Designing a nanobody against a DjlA domain protein

A helical surface that mixes charged and nonpolar side chains poses a chemical problem: a binder gains by covering greasy groups, but pays for stripping water from charges that it leaves without partners. The target here is a bacterial co-chaperone DjlA N-terminal domain-containing protein, and the binder is a nanobody. All structures are computed, and calculation rather than measurement decides whether a change helps, harms or preserves binding.

Target sequence: MIKNLFKKQKKESQNNKNILIIALLVHAAKIDENYTEIEKDIIKKVIMQLNQINLDESEKLLKLAEKKEEESNQIVEFTREIKKYSMEFRLKIIEIIWKIVYSDDTSDIYESNLIRRICGLLYIPDKYNGIIRTKVKNIEKKI

Starting nanobody: DVQLVESGGGLVQPGGSLRLSCAASESISFFDTMAWYRQGPGEQRELVAVIYSSGDAKYADSVKGRFTISRDNAKNMVYLLMSNLRPEDTAVYYCNRFDGGPWGQGTQVTVSS

The two are predicted to dock like this:
């Protein structure tokens, strides 16, 4: 009984770190003021893979991340923990953000500026952002 | 220098099913975008399905609802489950990272009565 409580507390600490990652994705989805079900579905799939959980639990974590995003005033609150991850992981986060942005087949200056700012906070050179943007656009266009 | 080996092709009747496998010689990153392509006789190689690092998949219109791409990073495997196969699905099927190379030998899928 006590060992299960200790294990639960460790999992909750890991979920808090993951919540900040998901809050960043929610923030990116909301920047154009058109937070769609397609974008939520993309984010729920990320939650499921990061936490190895089912859809019902992913919806609960999405709600928590949405609340955290709504309460936050600055994007740096989300990126501070993410920048500690490997370059490969940080690049995958940028890929997911571009997928969210292209999910409704629109991209504008506000979305591009936001993603450039996120890359700066995550120490990602502009050339990698451009490569990732082009890759995601080509996938979404070809299929 | 990842090498990719495709398998699971064969001769199947229309309406049949096949499961293609792609084995990687080195670890596939959890975050790599993986894809299946195919090349029919006298045609250019075309993209069939993509699986993003997030686990989300996209499909060419010609295979939507019939094909399913999946991945098992622990086994360094990517799969293509093909259902309700049609003669026009006849092709050599290749896997790769999206925009990756070089190509493997592929696996032949032939759909014929």
């Amino acid at each position: 009984m006590i060992k299960n409580l200790f294990k639960k507390q460790k999992k909750e600490s890991q979920n808090n770190k993951n919540i900040l990652i998901i809050a960043l994705l929610v923030h990116a989805a909301k920047i154009d003021e058109n937070y769609t079900e397609i974008e939520k579905d993309i984010i729920k799939k990320v939650i499921m893979q990061l936490n190895q959980i089912n859809l019902d639990e992913s919806e609960k974590l999405l709600k928590l991340a949405e609340k955290k995003e709504e309460e936050s005033n600055q994007i740096v609150e989300f990126t501070r923990e993410i920048k500690k991850y490997s370059m490969e992981f940080r690049l995958k986060i940028i890929e997911i953000i571009w997928k969210i942005v292209y999910s409704d087949d629109t991209s504008d200056i506000y979305e591009s500026n936001l993603i450039r700012r996120i890359c700066g906070l995550l120490y990602i050179p502009d050339k990698y952002n451009g490569i990732i943007r082009t890759k995601v656009k080509n996938i979404e266009k070809k299929i | 220098d990842v090498q990719l080996v495709e398998s699971g092709g064969g001769l199947v009747q229309p309406g049949g099913s096949l499961r293609l496998s792609c084995a990687a010689s080195e670890s596939i990153s959890f975050f790599d975008t993986m894809a299946w392509y195919r090349q029919g006789p006298g045609e250019q190689r075309e993209l069939v399905a993509v699986i993003y690092s997030s686990g989300d998949a996209k499909y060419a219109d010609s295979v939507k609802g019939r094909f399913t791409i999946s991945r098992d990073n622990a086994k360094n495997m990517v799969y293509l489950l093909m259902s309700n196969l049609r003669p026009e699905d006849t092709a050599v099927y290749y896997c790769n990272r999206f925009d990756g190379g070089p190509w493997g030998q592929g696996t032949q899928v032939t759909v014929s009565s």

Numbering is sequential along each chain, with no antibody scheme. Substitutions are always in the nanobody, whose binding loops are CDR1, CDR2 and CDR3. The starting design, which has no reliably predicted binding mode, is the first running best.

1. What happens on changing aspartate 99 to glutamate in CDR3? The mutant ranks about level with the start, which remains the running best. The substitution keeps the negative charge and extends its reach by one carbon, but neither version settles convincingly on the target.

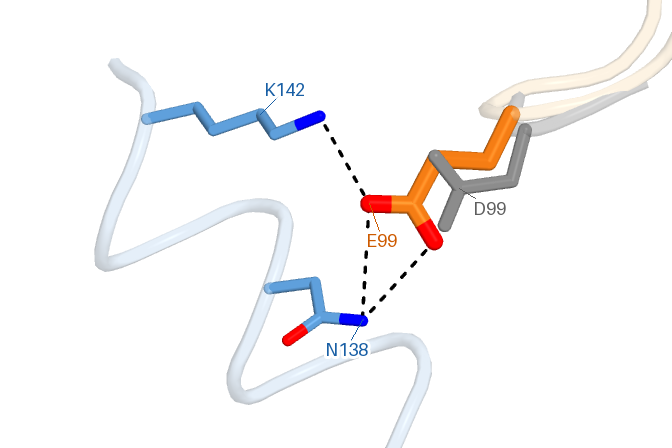
Aspartate 99 to glutamate is shown with target Asn138 and Lys142, with the old side chain gray, the new one orange and target residues blue. Each close-up shows one of several predicted models, with close polar atoms joined by dashes; the text goes by what most predictions agree on, which may be fewer bonds.

2. How do lysine 58 to tyrosine in CDR2, with phenylalanine 98 to histidine and aspartate 99 to glutamine in CDR3, fare together? They are disfavored by the calculation. Two charges disappear and a nonpolar ring becomes polar, but without a trustworthy complex, contacts cannot explain the decline.

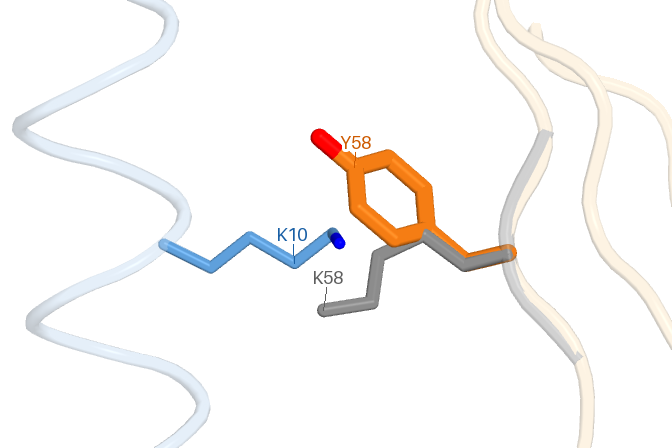
Lysine 58 to tyrosine is shown with target Lys10.

3. What about aspartate 99 to tryptophan alone? This mutant ranks lower than the start. A large aromatic group replaces a small acid in CDR3, yet the nanobody's placement stays uncertain, so added bulk here is not enough to anchor it.

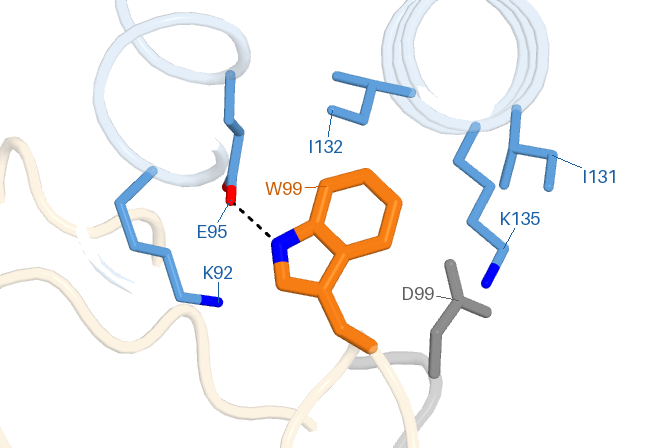
Aspartate 99 to tryptophan is shown with target Lys92, Glu95, Ile131, Ile132 and Lys135.

4. What follows from threonine 33 to valine in CDR1 and aspartate 56 to serine in CDR2? The pair underperforms in silico. Valine trades a hydroxyl for a methyl at similar size, while serine removes a charge. Again there is no dependable interface to interpret.

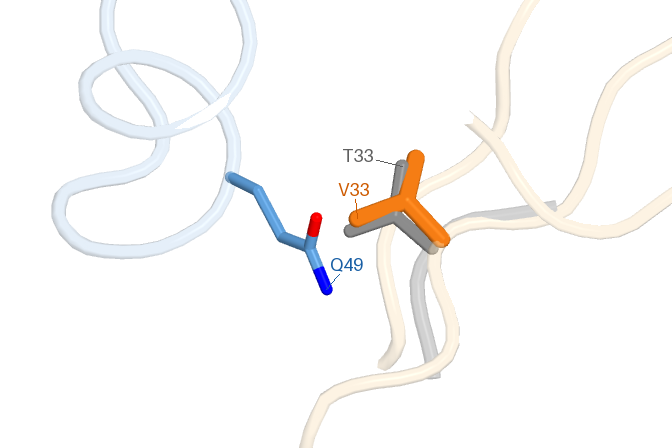
Threonine 33 to valine is shown with target Gln49.

5. How does CDR1 respond to phenylalanine 31 to tryptophan and aspartate 32 to tryptophan? The result is computed to be unfavorable. Adjacent tryptophans offer plenty of surface to bury, but the prediction finds no definite place for them.

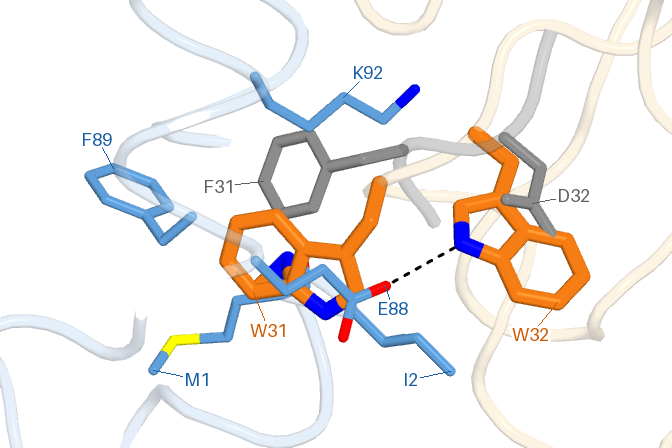
Phenylalanine 31 to tryptophan and aspartate 32 to tryptophan are shown with target Met1, Ile2, Glu88, Phe89 and Lys92.

6. Where do serine 53 to glycine and aspartate 56 to serine in CDR2, plus phenylalanine 98 to tyrosine in CDR3, leave the design? It ranks lower, and the start is kept. Trimming CDR2 and adding a hydroxyl to CDR3 leave the binding mode unresolved, and no single substitution can be blamed.

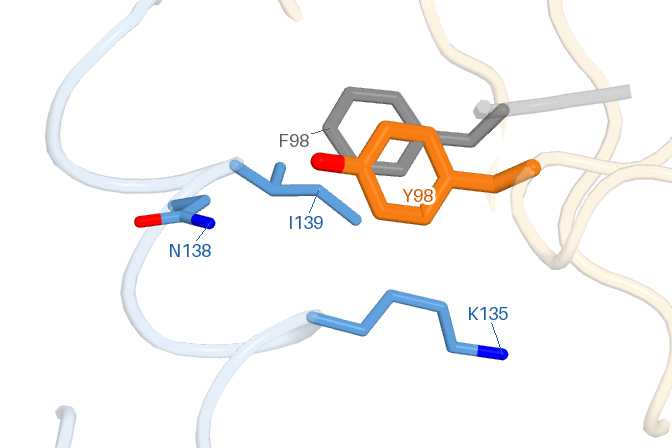
Phenylalanine 98 to tyrosine is shown with target Lys135, Asn138 and Ile139.

7. What does threonine 33 to phenylalanine do in CDR1? The mutant ranks far higher and becomes the running best. A well-defined complex now appears, with the new ring against target Glu95, Lys135, Val136 and Ile139. Valine and isoleucine are nonpolar, as are the carbon stems of glutamate and lysine. The broad ring probably covers this patch in a way that small, polar threonine cannot.

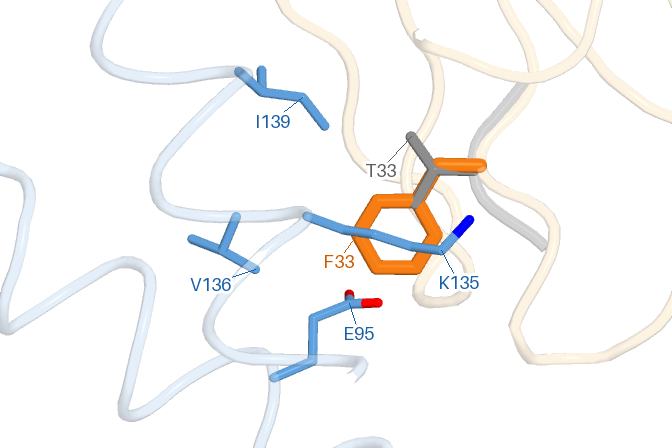
Threonine 33 to phenylalanine is shown with target Glu95, Lys135, Val136 and Ile139.

8. What comes of phenylalanine 33 to valine with serine 53 to glycine? The mutant underperforms the running best in silico. Val33 still meets target Lys135 and Ile139 but no longer reaches Glu95 or Val136. Position 53 loses its backbone hydrogen bond to Glu95, and nanobody Val50 loses contact with Ile139. Poorer filling of the patch is a plausible cause, though the substitutions are not separated.

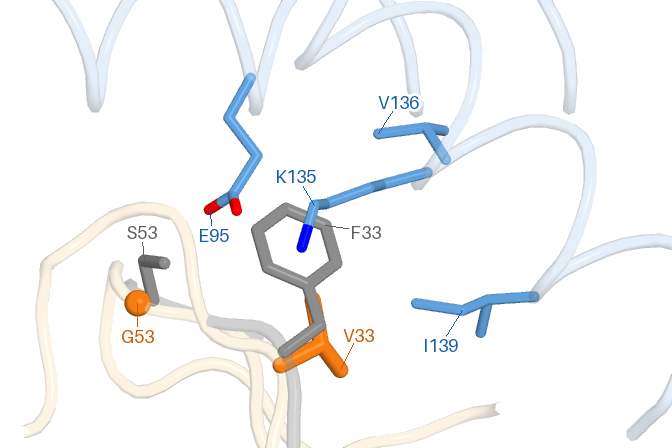
Phenylalanine 33 to valine and serine 53 to glycine are shown with target Glu95, Lys135, Val136 and Ile139.

9. And phenylalanine 33 to leucine with serine 53 to histidine? This pair is strongly disfavored by the calculation. The complex becomes uncertain, so neither the ring's former contacts nor the hydrogen bond to target Glu95 can be counted on. Leucine may lack the necessary flat shape, or histidine may crowd CDR2.

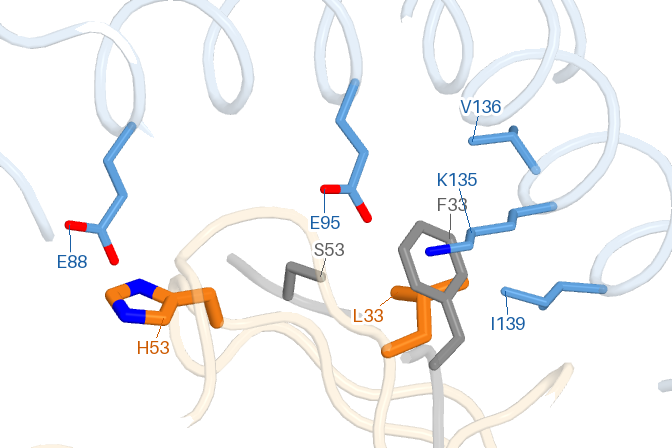
Phenylalanine 33 to leucine and serine 53 to histidine are shown with target Glu88, Glu95, Lys135, Val136 and Ile139.

10. What is the effect of phenylalanine 31 to methionine, serine 53 to glycine and aspartate 99 to glutamate, one in each loop? The combination is computed to be favorable, and all three are carried forward. Met31 keeps the old ring's contacts with target Tyr128, Ile131 and Ile132 and adds Leu91, although a backbone hydrogen bond to Lys135 goes. Its flexible chain may mold better to this nonpolar cluster. Gly53 only grazes Glu95, while neighboring Ser54 gains contact with target Lys92. Position 99 exchanges a salt bridge to Lys142 for packing and a hydrogen bond with Asn138. The credit cannot be divided, but Gly53 is evidently tolerable here, which casts more suspicion on valine in mutant 8.

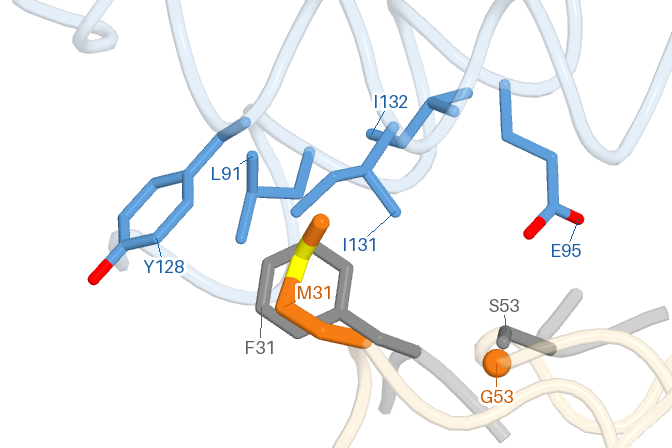
Phenylalanine 31 to methionine and serine 53 to glycine are shown with target Leu91, Glu95, Tyr128, Ile131 and Ile132.

11. Does tyrosine 52 to phenylalanine in CDR2 make a difference? The calculation finds it roughly neutral, and the running best keeps tyrosine. Either ring rests against target Glu95, Lys99, Val136 and Ile139, and only the hydrogen bond to Glu140 is lost. The hydroxyl seems to add little, perhaps because water is an equally good partner.

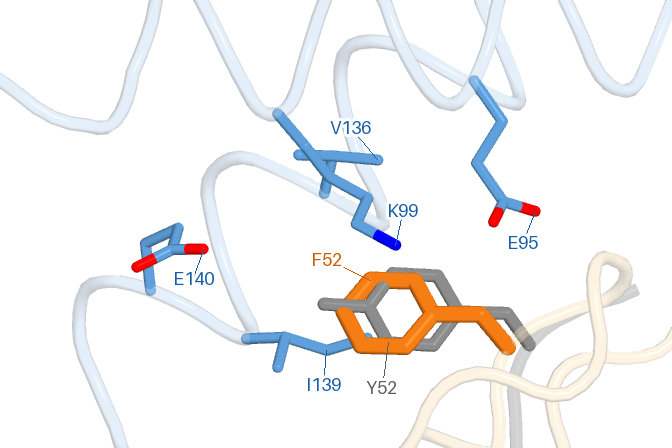
Tyrosine 52 to phenylalanine is shown with target Glu95, Lys99, Val136, Ile139 and Glu140.

12. How do phenylalanine 30 to tyrosine in CDR1, valine 50 to leucine in CDR2 and phenylalanine 98 to methionine in CDR3 perform? The mutant ranks far lower and can no longer be placed reliably. Previously, Phe30 lay against target Glu88, Leu91 and Lys92, and Val50 against Ile139. Phe98 covered Asn138, Ile139 and Lys142, with a backbone hydrogen bond to Lys135. Reshaping three packing residues at once probably spoils the fit, but their shares are unknown.

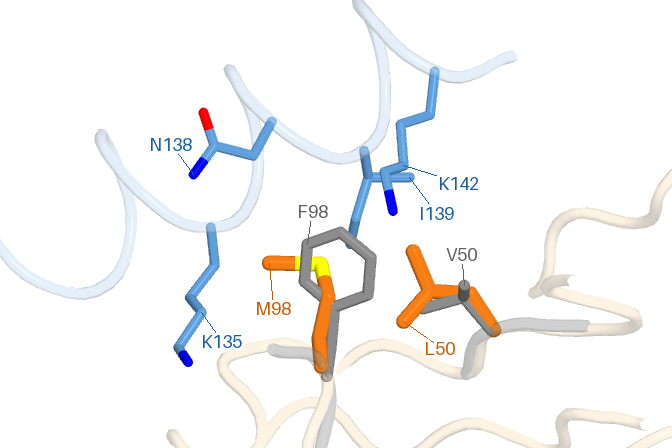
Phenylalanine 98 to methionine and valine 50 to leucine are shown with target Lys135, Asn138, Ile139 and Lys142.

13. What results from phenylalanine 30 to proline with tyrosine 52 to glycine? The change is computed to be highly unfavorable. Pro30 retains only target Glu88, and Gly52 merely brushes Glu95, giving up Lys99, Val136, Ile139 and Glu140. Nanobody Glu99 also lets go of Asn138. Ser54 gains contacts with target Glu95 and Ile96, and Asp56 with Lys99, but these apparently cannot replace two rings.

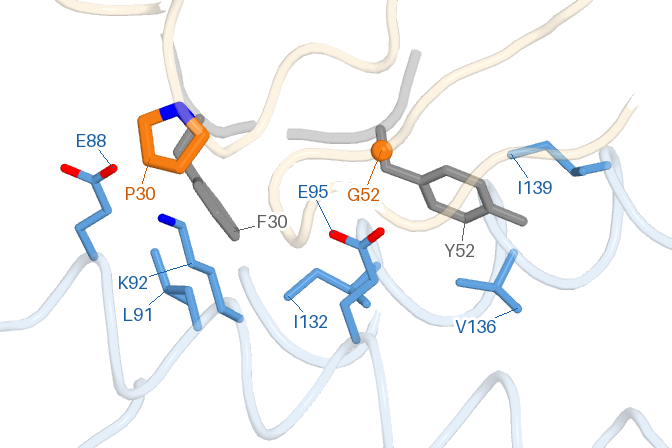
Phenylalanine 30 to proline and tyrosine 52 to glycine are shown with target Glu88, Leu91, Lys92, Glu95, Ile132, Val136 and Ile139.

14. How about phenylalanine 33 to isoleucine with tyrosine 52 to histidine? The mutant underperforms by a wide margin in silico, and its binding mode is unclear. The original rings share target Glu95, Val136 and Ile139. A branched chain and a smaller, polar ring likely cover that surface poorly, though either could be responsible.

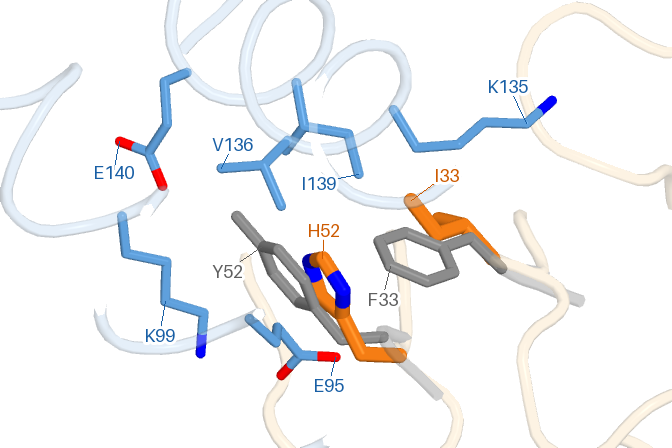
Tyrosine 52 to histidine and phenylalanine 33 to isoleucine are shown with target Glu95, Lys99, Lys135, Val136, Ile139 and Glu140.

15. What do isoleucine 28 to leucine in CDR1 and tyrosine 59 to tryptophan in CDR2 bring? They are favored by the calculation and join the running best. Position 28 makes no persistent target contact before or after, and either ring at 59 only skims Ile143, so direct contacts do not explain the gain. Nanobody Phe30 does trade target Glu88 for nonpolar Ile132, which suggests an indirect adjustment of the loop.

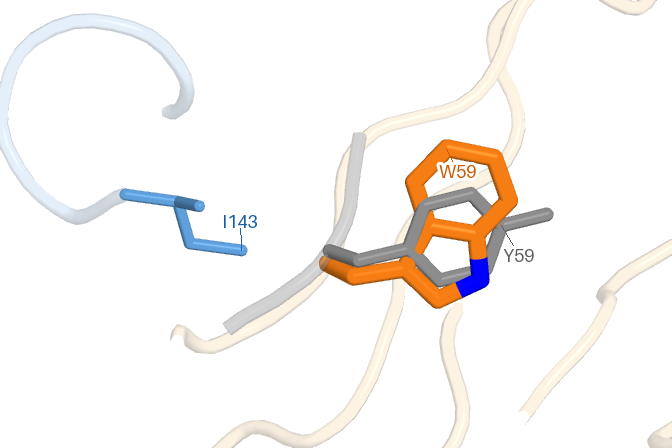
Tyrosine 59 to tryptophan is shown with target Ile143.

16. What does phenylalanine 30 to tyrosine do by itself? It ranks lower than the running best. Phe30 sits among target Leu91, Lys92, Glu95 and Ile132, whereas Tyr30 leaves them to touch and hydrogen-bond with Glu88. The hydroxyl probably draws the ring out of its nonpolar seat. New contacts from nanobody Lys58 to target Ile139 and Glu140 do not make up the difference.

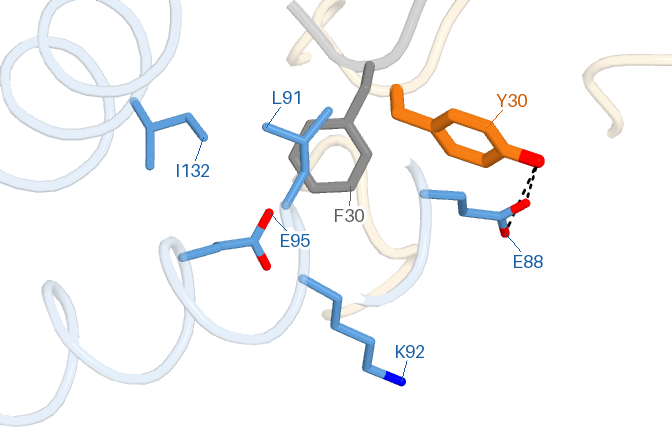
Phenylalanine 30 to tyrosine is shown with target Glu88, Leu91, Lys92, Glu95 and Ile132.

The best design overall is mutant 15, which carries Leu28, Met31, Phe33, Gly53, Trp59 and Glu99. It ranks far above the start, and its interface is predicted with confidence.

Final nanobody: DVQLVESGGGLVQPGGSLRLSCAASESLSFMDFMAWYRQGPGEQRELVAVIYGSGDAKWADSVKGRFTISRDNAKNMVYLLMSNLRPEDTAVYYCNRFEGGPWGQGTQVTVSS

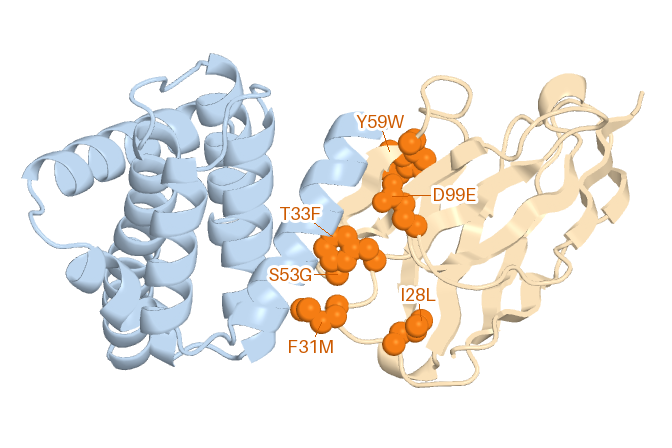
The final complex is shown with the target pale blue, the nanobody pale orange and side chains that differ from the start as orange spheres.

What does this target want from a binder? The predictions favor broad nonpolar side chains against its helices. Phenylalanine at nanobody position 33, covering target Lys135, Val136 and Ile139, has the clearest support. Position 52 is well served by tyrosine or phenylalanine, and position 30 by phenylalanine, near Leu91 and Ile132. Met31 covers the cluster around Tyr128, Val50 and Phe98 meet Ile139, and framework Leu47 touches Ile143, although these are not tested individually.

Polar partners complete the modelled interface. Nanobody Gly53 and Ser54 hydrogen-bond to target Glu95, Asp56 pairs with Lys99, and Lys58 with Glu140. Nanobody Glu99 engages Asn138 and, in the final model, Lys142 as well.

The predictions argue against a hydroxyl on the ring at 30 and, on the evidence of combined substitutions, against giving up the six-membered rings at 30, 33, 52 or 98. Here, fitted nonpolar coverage appears to matter more than an extra side-chain hydrogen bond.